Q: The target is a bacterial MobA-like NTP transferase domain-containing protein.

Target sequence: MGKLKALLPFGGRTVIEQVIHNLLQVNLDGVAVVLGHRAPEIAAVLEPLPVRMVHNARYREGMTSSVQAALEQIVPIPEAYMLALVDQPHLGHEPAQHVLEAFTQTRQGLVIPTYQGKRGHPIVLSCKYRQEVLDLGPDQGLNLVTRGHPEDTLEVPLADEFILQDMDYPEDYEAVLKQWQQRMHAS

Starting minibinder sequence: MRLSERELAELRAIAEEFGISLEEAIARYLRRRRAWLRRHGDGDDDRAFPPFMVPAVVVVPDDQ

This is the structural model for those sequences.
């Protein structure tokens, strides 16, 4: 079995450490990490970090089950959740900061960044939709919730195309790392 | 300015849940509250700004 994507090197950190580092720069109330596949290996890297680990025994059911596990286990229930993907290590802290600020200013139930009209991550999901997410079946995606409330959705146009990109395949990792290194050297 | 008993109880719970000090939880909350008040003024009834607003949830997709 090859290396976990989350544990691949990314500059001086692993991928997951970089994502957490970026989020810790934002004025969030904390960072929870949902673990499922090969959780002990990831947990070992997270041990020294100020994060909550949430175990998802149903991880084989997909991303919806992981979001549900967090919503079930995080107490007290927050006003909203920022949902972030581990496969966006190249995304700096600024998109999350803009999305959080937009939620704080408007209190819209869904706050979603866009680049050229396309929705990306991270997003903010108000706790008013918590039960709706928990009620999703195993074959249903979060988009049923995030697209089901256009009147309560604030799209935040950003200039950062990285909110759309993730690392789904091995070749994505090399491209993402190269783009991030170039951004860090550009000035 | 002054934190209510309810606000403090929630901030203690947040601090314990996420492994940060109560002082840090309070500082984060007050920064957000001050920023919110600057945008919305001092309105007599803006006590609706809650102490526990937004944690991040990092999702690790199960595909490798």
């Amino acid at each position: 079995m090859g290396k976990l994507k989350a544990l691949l090197p990314f500059g001086g950190r692993t991928v997951i450490e970089q994502v957490i580092h970026n989020l810790l720069q934002v004025n969030l109330d904390g960072v929870a990490v949902v673990l499922g596949h090969r959780a002990p290996e990831i947990a070992a890297v997270l041990e020294p970090l100020p994060v909550r680990m949430v175990h998802n025994a149903r991880y084989r059911e997909g991303m919806t089950s992981s979001v549900q596990a967090a919503l079930e286990q995080i107490v007290p229930i927050p006003e909203a959740y920022m949902l972030a993907l581990v496969d966006q290590p190249h995304l700096g802290h600024e998109p999350a900061q803009h999305v959080l600020e937009a939620f704080t200013q408007t209190r819209q139930g869904l706050v979603i960044p866009t680049y050229q009209g396309k929705r990306g991550h991270p997003i903010v999901l108000s706790c008013k939709y918590r039960q709706e997410v928990l009620d999703l079946g195993p074959d249903q995606g979060l988009n049923l919730v995030t697209r089901g409330h256009p009147e309560d959705t604030l799209e935040v146009p950003l200039a950062d195309e990285f909110i759309l990109q993730d690392m789904d395949y091995p070749e994505d990792y090399e491209a993402v790392l190269k783009q991030w290194q170039q951004r860090m050297h550009a000035s | 300015m002054r934190l209510s008993e309810r606000e403090l109880a929630e901030l203690r719970a947040i601090a314990e849940e996420f492994g940060i000090s109560l002082e840090e939880a309070i500082a984060r909350y007050l920064r957000r509250r001050r920023a919110w008040l600057r945008r919305h003024g001092d309105g007599d009834d803006d006590r609706a700004f809650p102490p526990f607003m937004v944690p991040a949830v990092v999702v690790v997709p199960d595909d490798q």

A: All structures and binding effects discussed here are computed predictions, not measurements.

Q: With the starting binder as the reference, does putting threonine in place of Arg32 and prolines in place of Ala56 and Val60 leave binding unchanged?

A: No, predicted binding falls sharply. In the reference, Arg32 on the second helix forms a salt bridge with target Asp29, Ala56 in the strand hydrogen-bonds to the backbone of target Gly30 and Ala32, and Val60 touches target Val86. The mutant cannot be placed reliably. Proline lacks an amide hydrogen, so it may disrupt the strand pairing.

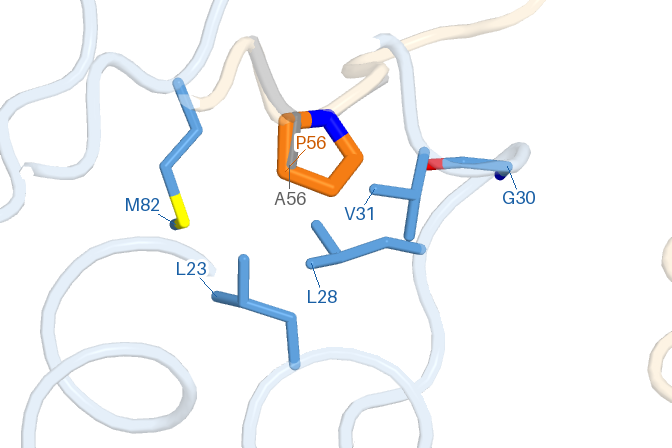
Proline in place of Ala56, with the old side chain gray, the new one orange, and target residues including Leu23, Gly30 and Val31 blue. Throughout, dashed lines are the polar contacts of just the one model drawn; the discussion ignores those that don't recur across predictions.

Q: What happens to binding with leucine in place of Phe18 and histidine in place of Arg31?

A: It likely stays about the same, and the reference stands. On the first helix, Phe18 lies against target Gly30, Val31 and Arg52, whereas leucine reaches only Gly30. Histidine touches target Asn27 without arginine's hydrogen bond. These losses seem tolerable, perhaps offset by binder Phe52 meeting target Phe103.

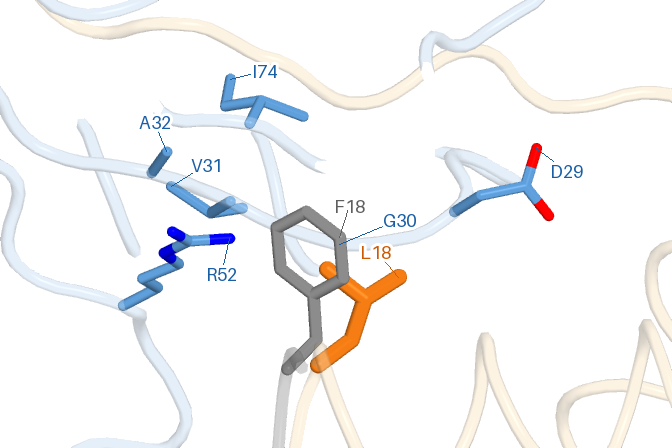
Leucine in place of Phe18, near target Gly30, Val31 and Arg52.

Q: Proline in place of Ala13, leucine in place of Arg31 and tyrosine in place of Ala56: keep or toss?

A: Toss; predicted binding worsens. No dependable bound structure emerges, so the cause is uncertain. Tyrosine may crowd the space Ala56 occupies beside target Leu23 and Val31, proline may distort the first helix, and leucine cannot reproduce arginine's hydrogen bond to target Asn27.

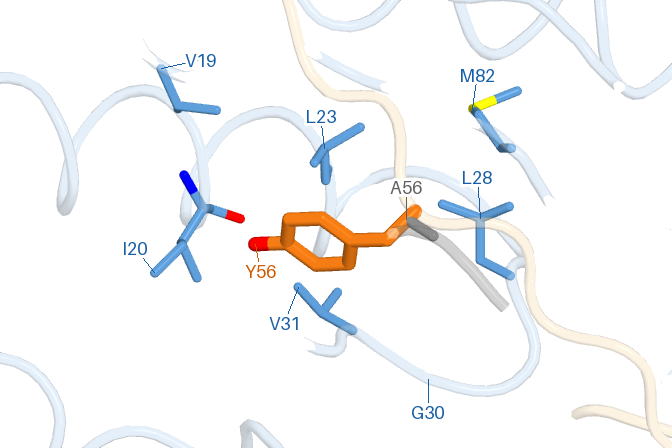
Tyrosine in place of Ala56, overlaid on the reference pose near target Leu23, Val31 and Met82.

Q: Would aspartate in place of Arg28 and tyrosine in place of Phe52 make binding worse or better?

A: Worse, by prediction, with no trustworthy placement. Arg28 on the second helix hydrogen-bonds to the backbone of target Leu28, while Phe52 in the loop rests among target Asp29, Ile74, Pro76 and Pro78. An acid near target Asp29 may be repelled, though tyrosine's added hydroxyl could also matter.

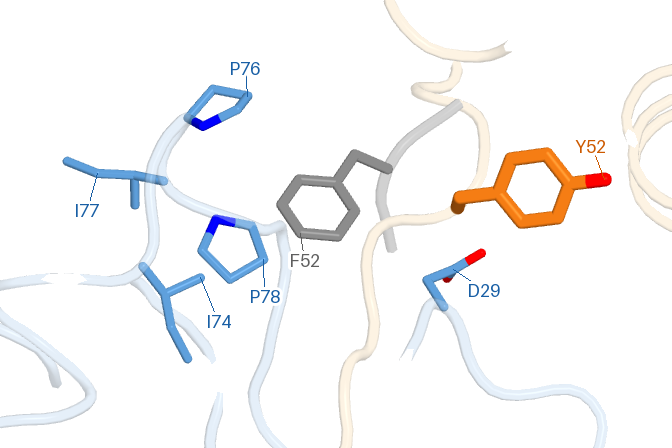
Tyrosine in place of Phe52, near target Asp29, Ile74, Pro76 and Pro78.

Q: Does tyrosine in place of Glu17, with isoleucine in place of Val54, leave binding unchanged?

A: No, predicted binding goes up, making this the reference. Tyrosine gives up a salt bridge to target Arg52 but still lies against it, adding contact with target Ile74 and Val75 and a hydrogen bond to the Gln73 backbone. Just before the strand, isoleucine retains target Ala80, Leu100 and Phe103 and trades Tyr81 for Leu28. Either change may help by burying more nonpolar surface.

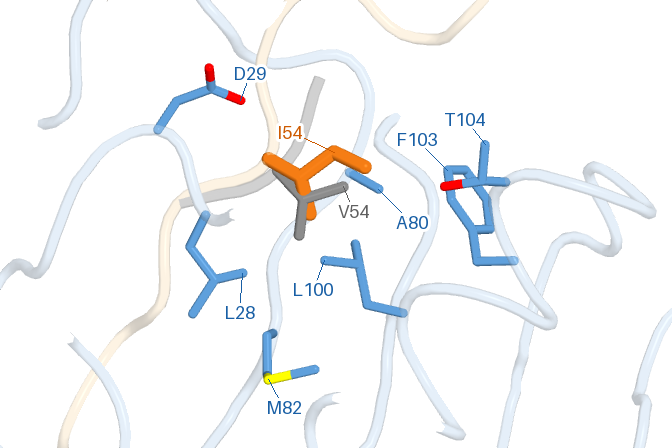
Isoleucine in place of Val54, among target Leu28, Ala80, Leu100 and Phe103.

Q: What happens with threonine in place of Arg32 and leucine in place of Asp63?

A: Binding likely goes down. Threonine hydrogen-bonds to target Asn27, but the salt bridge to Asp29 is gone. In the binder's tail, Asp63 touches target Leu4 and bonds to the Lys5 backbone, whereas leucine meets target His37 instead. Either lost polar interaction could account for the decline.

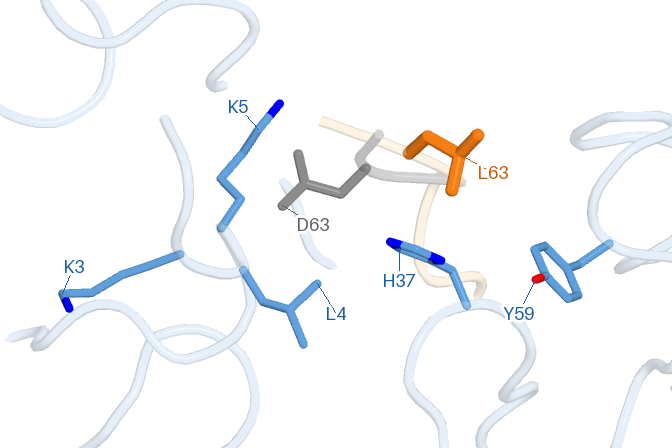
Leucine in place of Asp63, near target Leu4, Lys5 and His37.

Q: Proline in place of Arg28 and glutamate in place of Arg32: keep or toss?

A: Toss; computed binding is far weaker, and the mutant's position is uncertain. Both arginines normally bond to the target backbone between Asn27 and Asp29. Proline probably strains the helix, while glutamate puts a negative charge where target Asp29 had a positive partner.

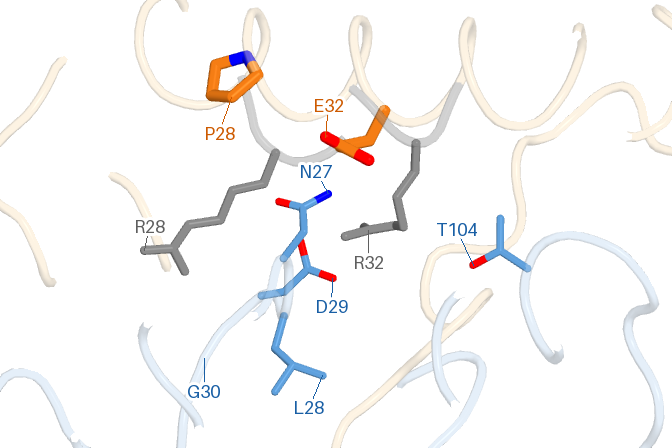
Proline and glutamate in place of Arg28 and Arg32, overlaid on the reference pose near target Asn27, Leu28 and Asp29.

Q: Hypothetically, would lysine in place of Arg28, tyrosine in place of Arg39 and leucine in place of Ala56 be worse or better?

A: Worse, in predicted binding. Lysine preserves much of arginine's bonding, and tyrosine still touches target Gln105. Leucine keeps the strand paired and adds target Leu28, Val31 and Met82, yet the binder's loop loses contacts with target Phe103, Thr104 and Arg107. Extra bulk may disturb the fit elsewhere.

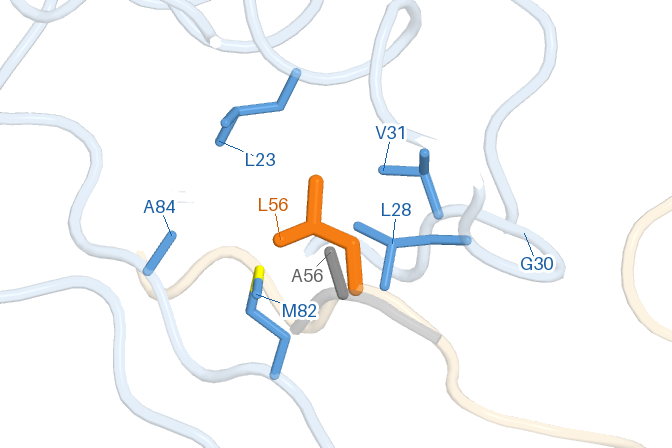
Leucine in place of Ala56, among target Leu23, Leu28, Val31 and Met82.

Q: Do valine in place of Ala35, proline in place of Met53 and isoleucine in place of Val57 leave binding unchanged?

A: No, modelled binding rises, and this becomes the reference. Val35 only grazes target Gln105. Proline keeps the backbone bond to target Glu79, drops the one to Ala80, and may stiffen the loop. Isoleucine extends valine's hydrophobic contact with target Ala70, Tyr81 and Leu83 to Ile74. Their contributions cannot be separated.

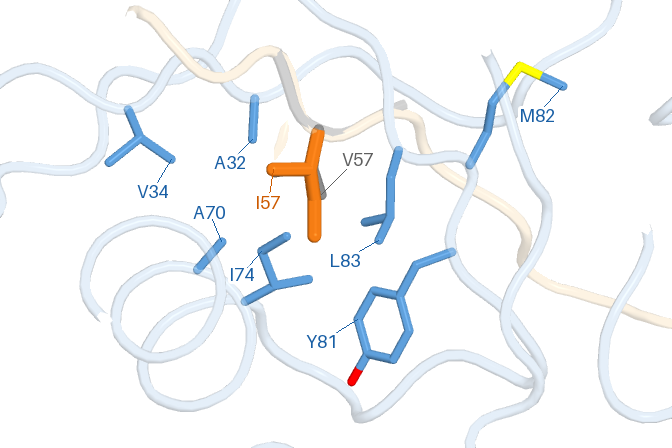
Isoleucine in place of Val57, beside target Ala70, Ile74, Tyr81 and Leu83.

Q: What happens with asparagine in place of Gly19 and alanines in place of Arg39 and Phe52?

A: Binding likely drops. Asparagine gains a hydrogen bond to the backbone of target Val51, but Ala39 loses arginine's bond to target Gln105. Ala52 touches target Glu79 without Phe52's backbone bond there or its contact with Asp29. Removing the ring may leave the loop less well supported.

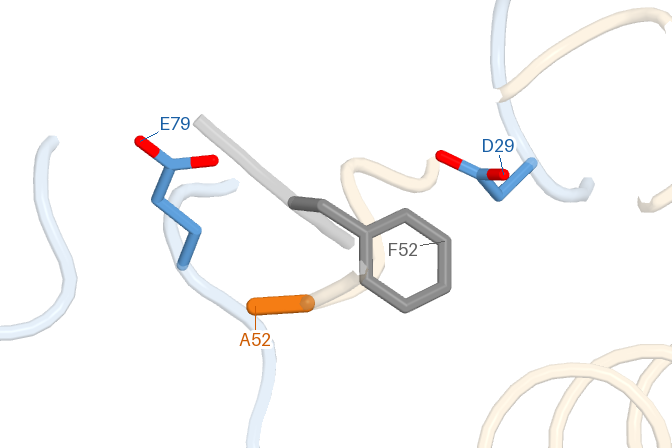
Alanine in place of Phe52, near target Asp29 and Glu79.

Q: Glycine in place of Phe18, histidine in place of Arg31, alanine in place of Arg32 and isoleucine in place of Trp36: keep or toss?

A: Toss; predicted binding worsens greatly, and the binder shifts. Phe18's contacts around target Gly30 and Arg52 vanish, as do the arginines' bonds to target Asn27 and Asp29. Where Trp36 leans on target Thr104, isoleucine merely brushes Glu79. Both helices appear to lose their footing.

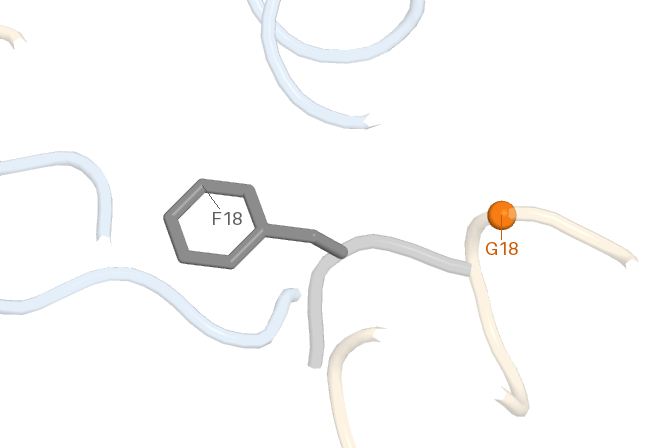
Glycine in place of Phe18, with the reference binder overlaid on the new pose and no target residue near enough to draw.

Q: Would asparagine in place of Phe52, valine in place of Pro53 and tryptophan in place of Pro61 make binding worse or better?

A: Much worse, as modelled. Asparagine loses the ring's contact with target Asp29, and neighboring binder Phe49 loses its bond to target Arg107. Valine preserves proline's contacts, while tryptophan in the tail adds target Met63 and Asp87. A looser loop is plausible, but contacts alone hardly explain so large a drop.

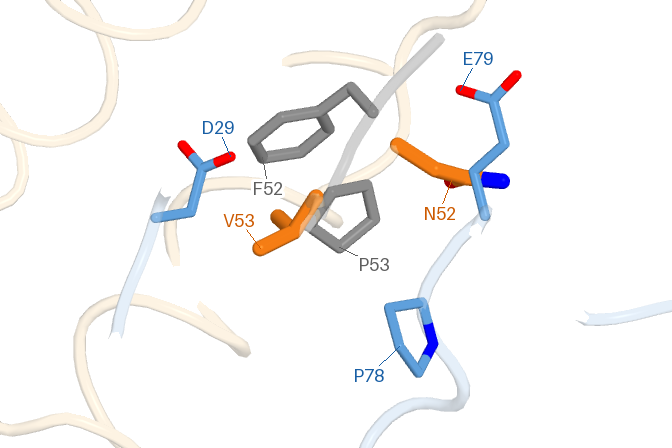
Valine in place of Pro53 and asparagine in place of Phe52, near target Asp29, Pro78 and Glu79.

Q: Do glutamate in place of Ala13, asparagine in place of Gly19, alanine in place of Arg39 and proline in place of Val59 leave binding unchanged?

A: No, it is predicted to improve, so all join the reference. Glu13 still touches target Pro76, Asn19 reaches target Pro50, and Ala39 meets target Gln105 without a hydrogen bond. At the strand's end, proline exchanges backbone bonds with target Ala84 and Val86 for nonpolar contact with Met63 and Leu83. The asparagine and alanine also appeared alongside Ala52, which casts suspicion on removing Phe52 in that weaker mutant.

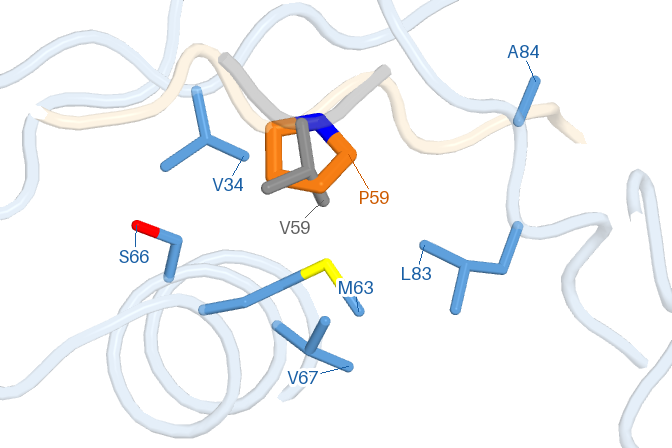
Proline in place of Val59, near target Met63, Leu83 and Ala84.

Q: What happens with methionine in place of Arg28, histidine in place of Arg31 and arginine in place of Asp62?

A: Binding likely weakens. Methionine touches target Asn27 but loses the hydrogen bond to the Leu28 backbone, while histidine maintains Arg31's contacts. In the tail, Arg62 approaches target Arg60, so repulsion between positive charges may add to the cost.

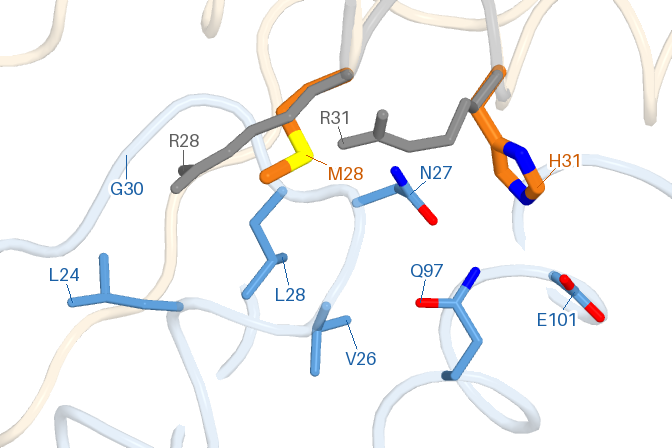
Methionine in place of Arg28 and histidine in place of Arg31, near target Asn27 and Leu28.

Q: Valines in place of Pro53 and Ile57, with isoleucine in place of Val58: keep or toss?

A: Toss; expected binding is far poorer, although the strand stays paired. Val57 gives up target Ile74 while gaining Leu83, and Ile58 adds target Leu23, Val31 and Val86, possibly overfilling that space. Val53 keeps similar contacts but lacks proline's rigidity. The contacts do not settle the cause.

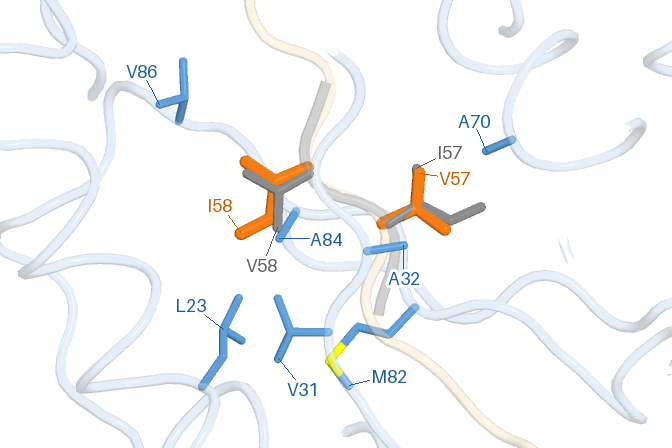
Isoleucine in place of Val58 and valine in place of Ile57, near target Leu23, Val31, Ala70 and Val86.

Q: Hypothetically, would tyrosine in place of Phe18, glutamate in place of Arg28 and asparagine in place of Phe52 be worse or better?

A: Far worse for predicted binding, and the binder moves. Tyrosine leaves Phe18's patch at target Gly30, Val31 and Arg52. Glutamate loses arginine's hold on target Asn27 and Leu28, perhaps repelled by Asp29. Asn52 finds hydrogen bonds to that stretch, apparently without compensating.

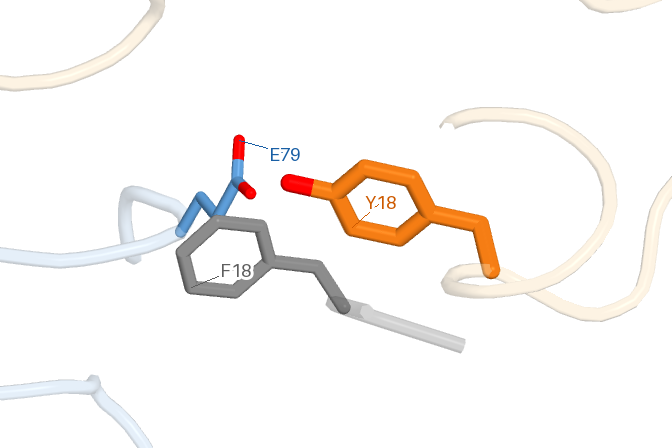
Tyrosine in place of Phe18, near target Glu79, with the reference binder overlaid on the new pose.

Q: Do threonine in place of Glu24, alanine in place of Arg31 and aspartate in place of Pro61 leave binding unchanged?

A: No, computed binding goes up, giving a new reference. Position 24 has no lasting target contact either way, and Ala31 touches target Asn27 without arginine's hydrogen bond. Aspartate swaps proline's contact with target Val86 for hydrogen bonds to target Ser66 and the Met63 backbone. A carboxylate suits the start of a target helix like this one, which may explain the gain.

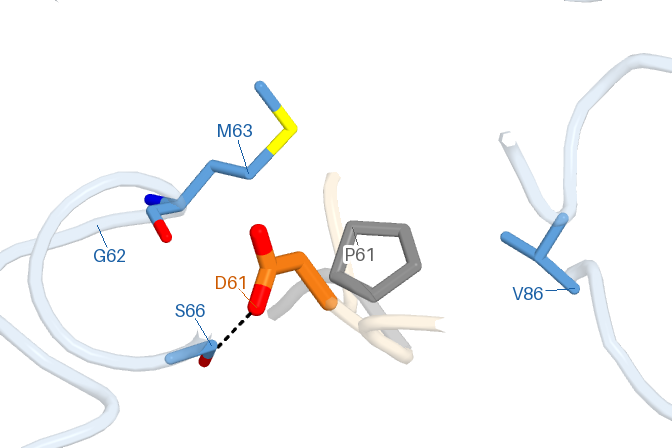
Aspartate in place of Pro61, near target Gly62, Met63, Ser66 and Val86.

Q: What happens with glutamate in place of Arg38, proline in place of Asp42 and alanine in place of Phe52?

A: Binding likely falls steeply. Positions 38 and 42 stay off the interface, though they could affect the binder's shape. Ala52 again loses contact with target Asp29 and the bond to Glu79, and binder Phe49 and Pro50 lose backbone bonds to target Arg107, suggesting an unsettled loop.

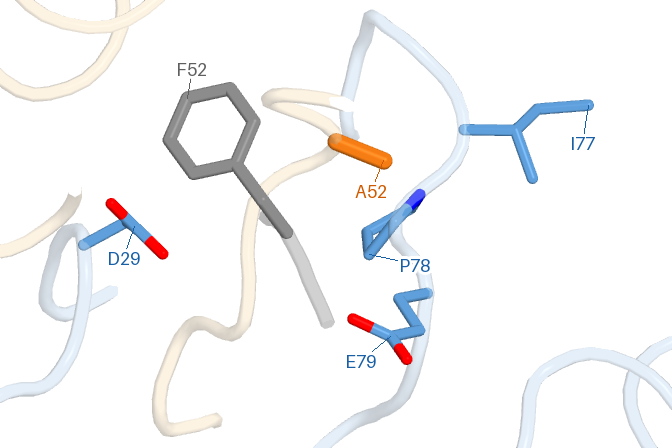
Alanine in place of Phe52, near target Asp29, Pro78 and Glu79.

Q: Which design comes out best overall?

A: The reference that gains Thr24, Ala31 and Asp61, which is predicted to bind far better than the start. It also carries Glu13, Tyr17, Asn19, Val35, Ala39, Pro53, Ile54, Ile57 and Pro59.

Final sequence: MRLSERELAELREIAEYFNISLETAIARYLARRRVWLRAHGDGDDDRAFPPFPIPAIVPVDDDQ

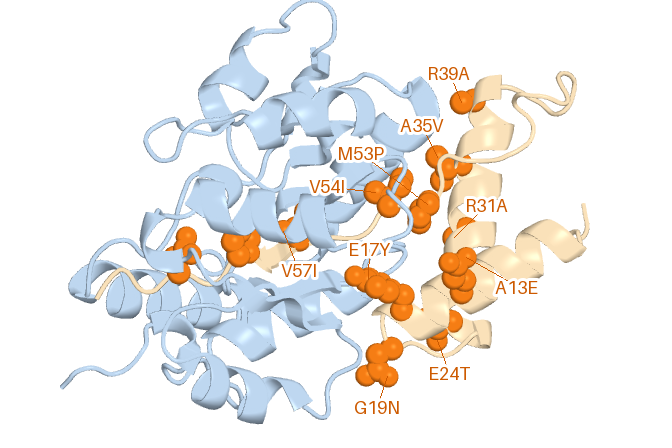
The whole final complex, with the target pale blue, the binder pale orange and side chains that differ from the start as orange spheres.

Q: What does this target want from a binder?

A: The predictions favor a strand paired with the target backbone along Gly30 to Val34 on one side and Met82 to Ala84 on the other. Since changes come in groups, individual preferences are inferences: a small Ala56, hydrophobic Ile54 and Ile57, valine at 58 and proline at 59, with Phe52 and Pro53 shaping the approach.

On the helices, they favor aromatic Tyr17 and Phe18 near target Arg52, and arginines at 28 and 32 to hold target Asn27 through Asp29, while Arg31 appears dispensable. In the tail, they favor a hydrogen-bond acceptor at 61 facing target Met63 and Ser66. They argue against acids at binder positions 28 and 32, bulk or proline at 56, valine at 53, and replacing Phe52.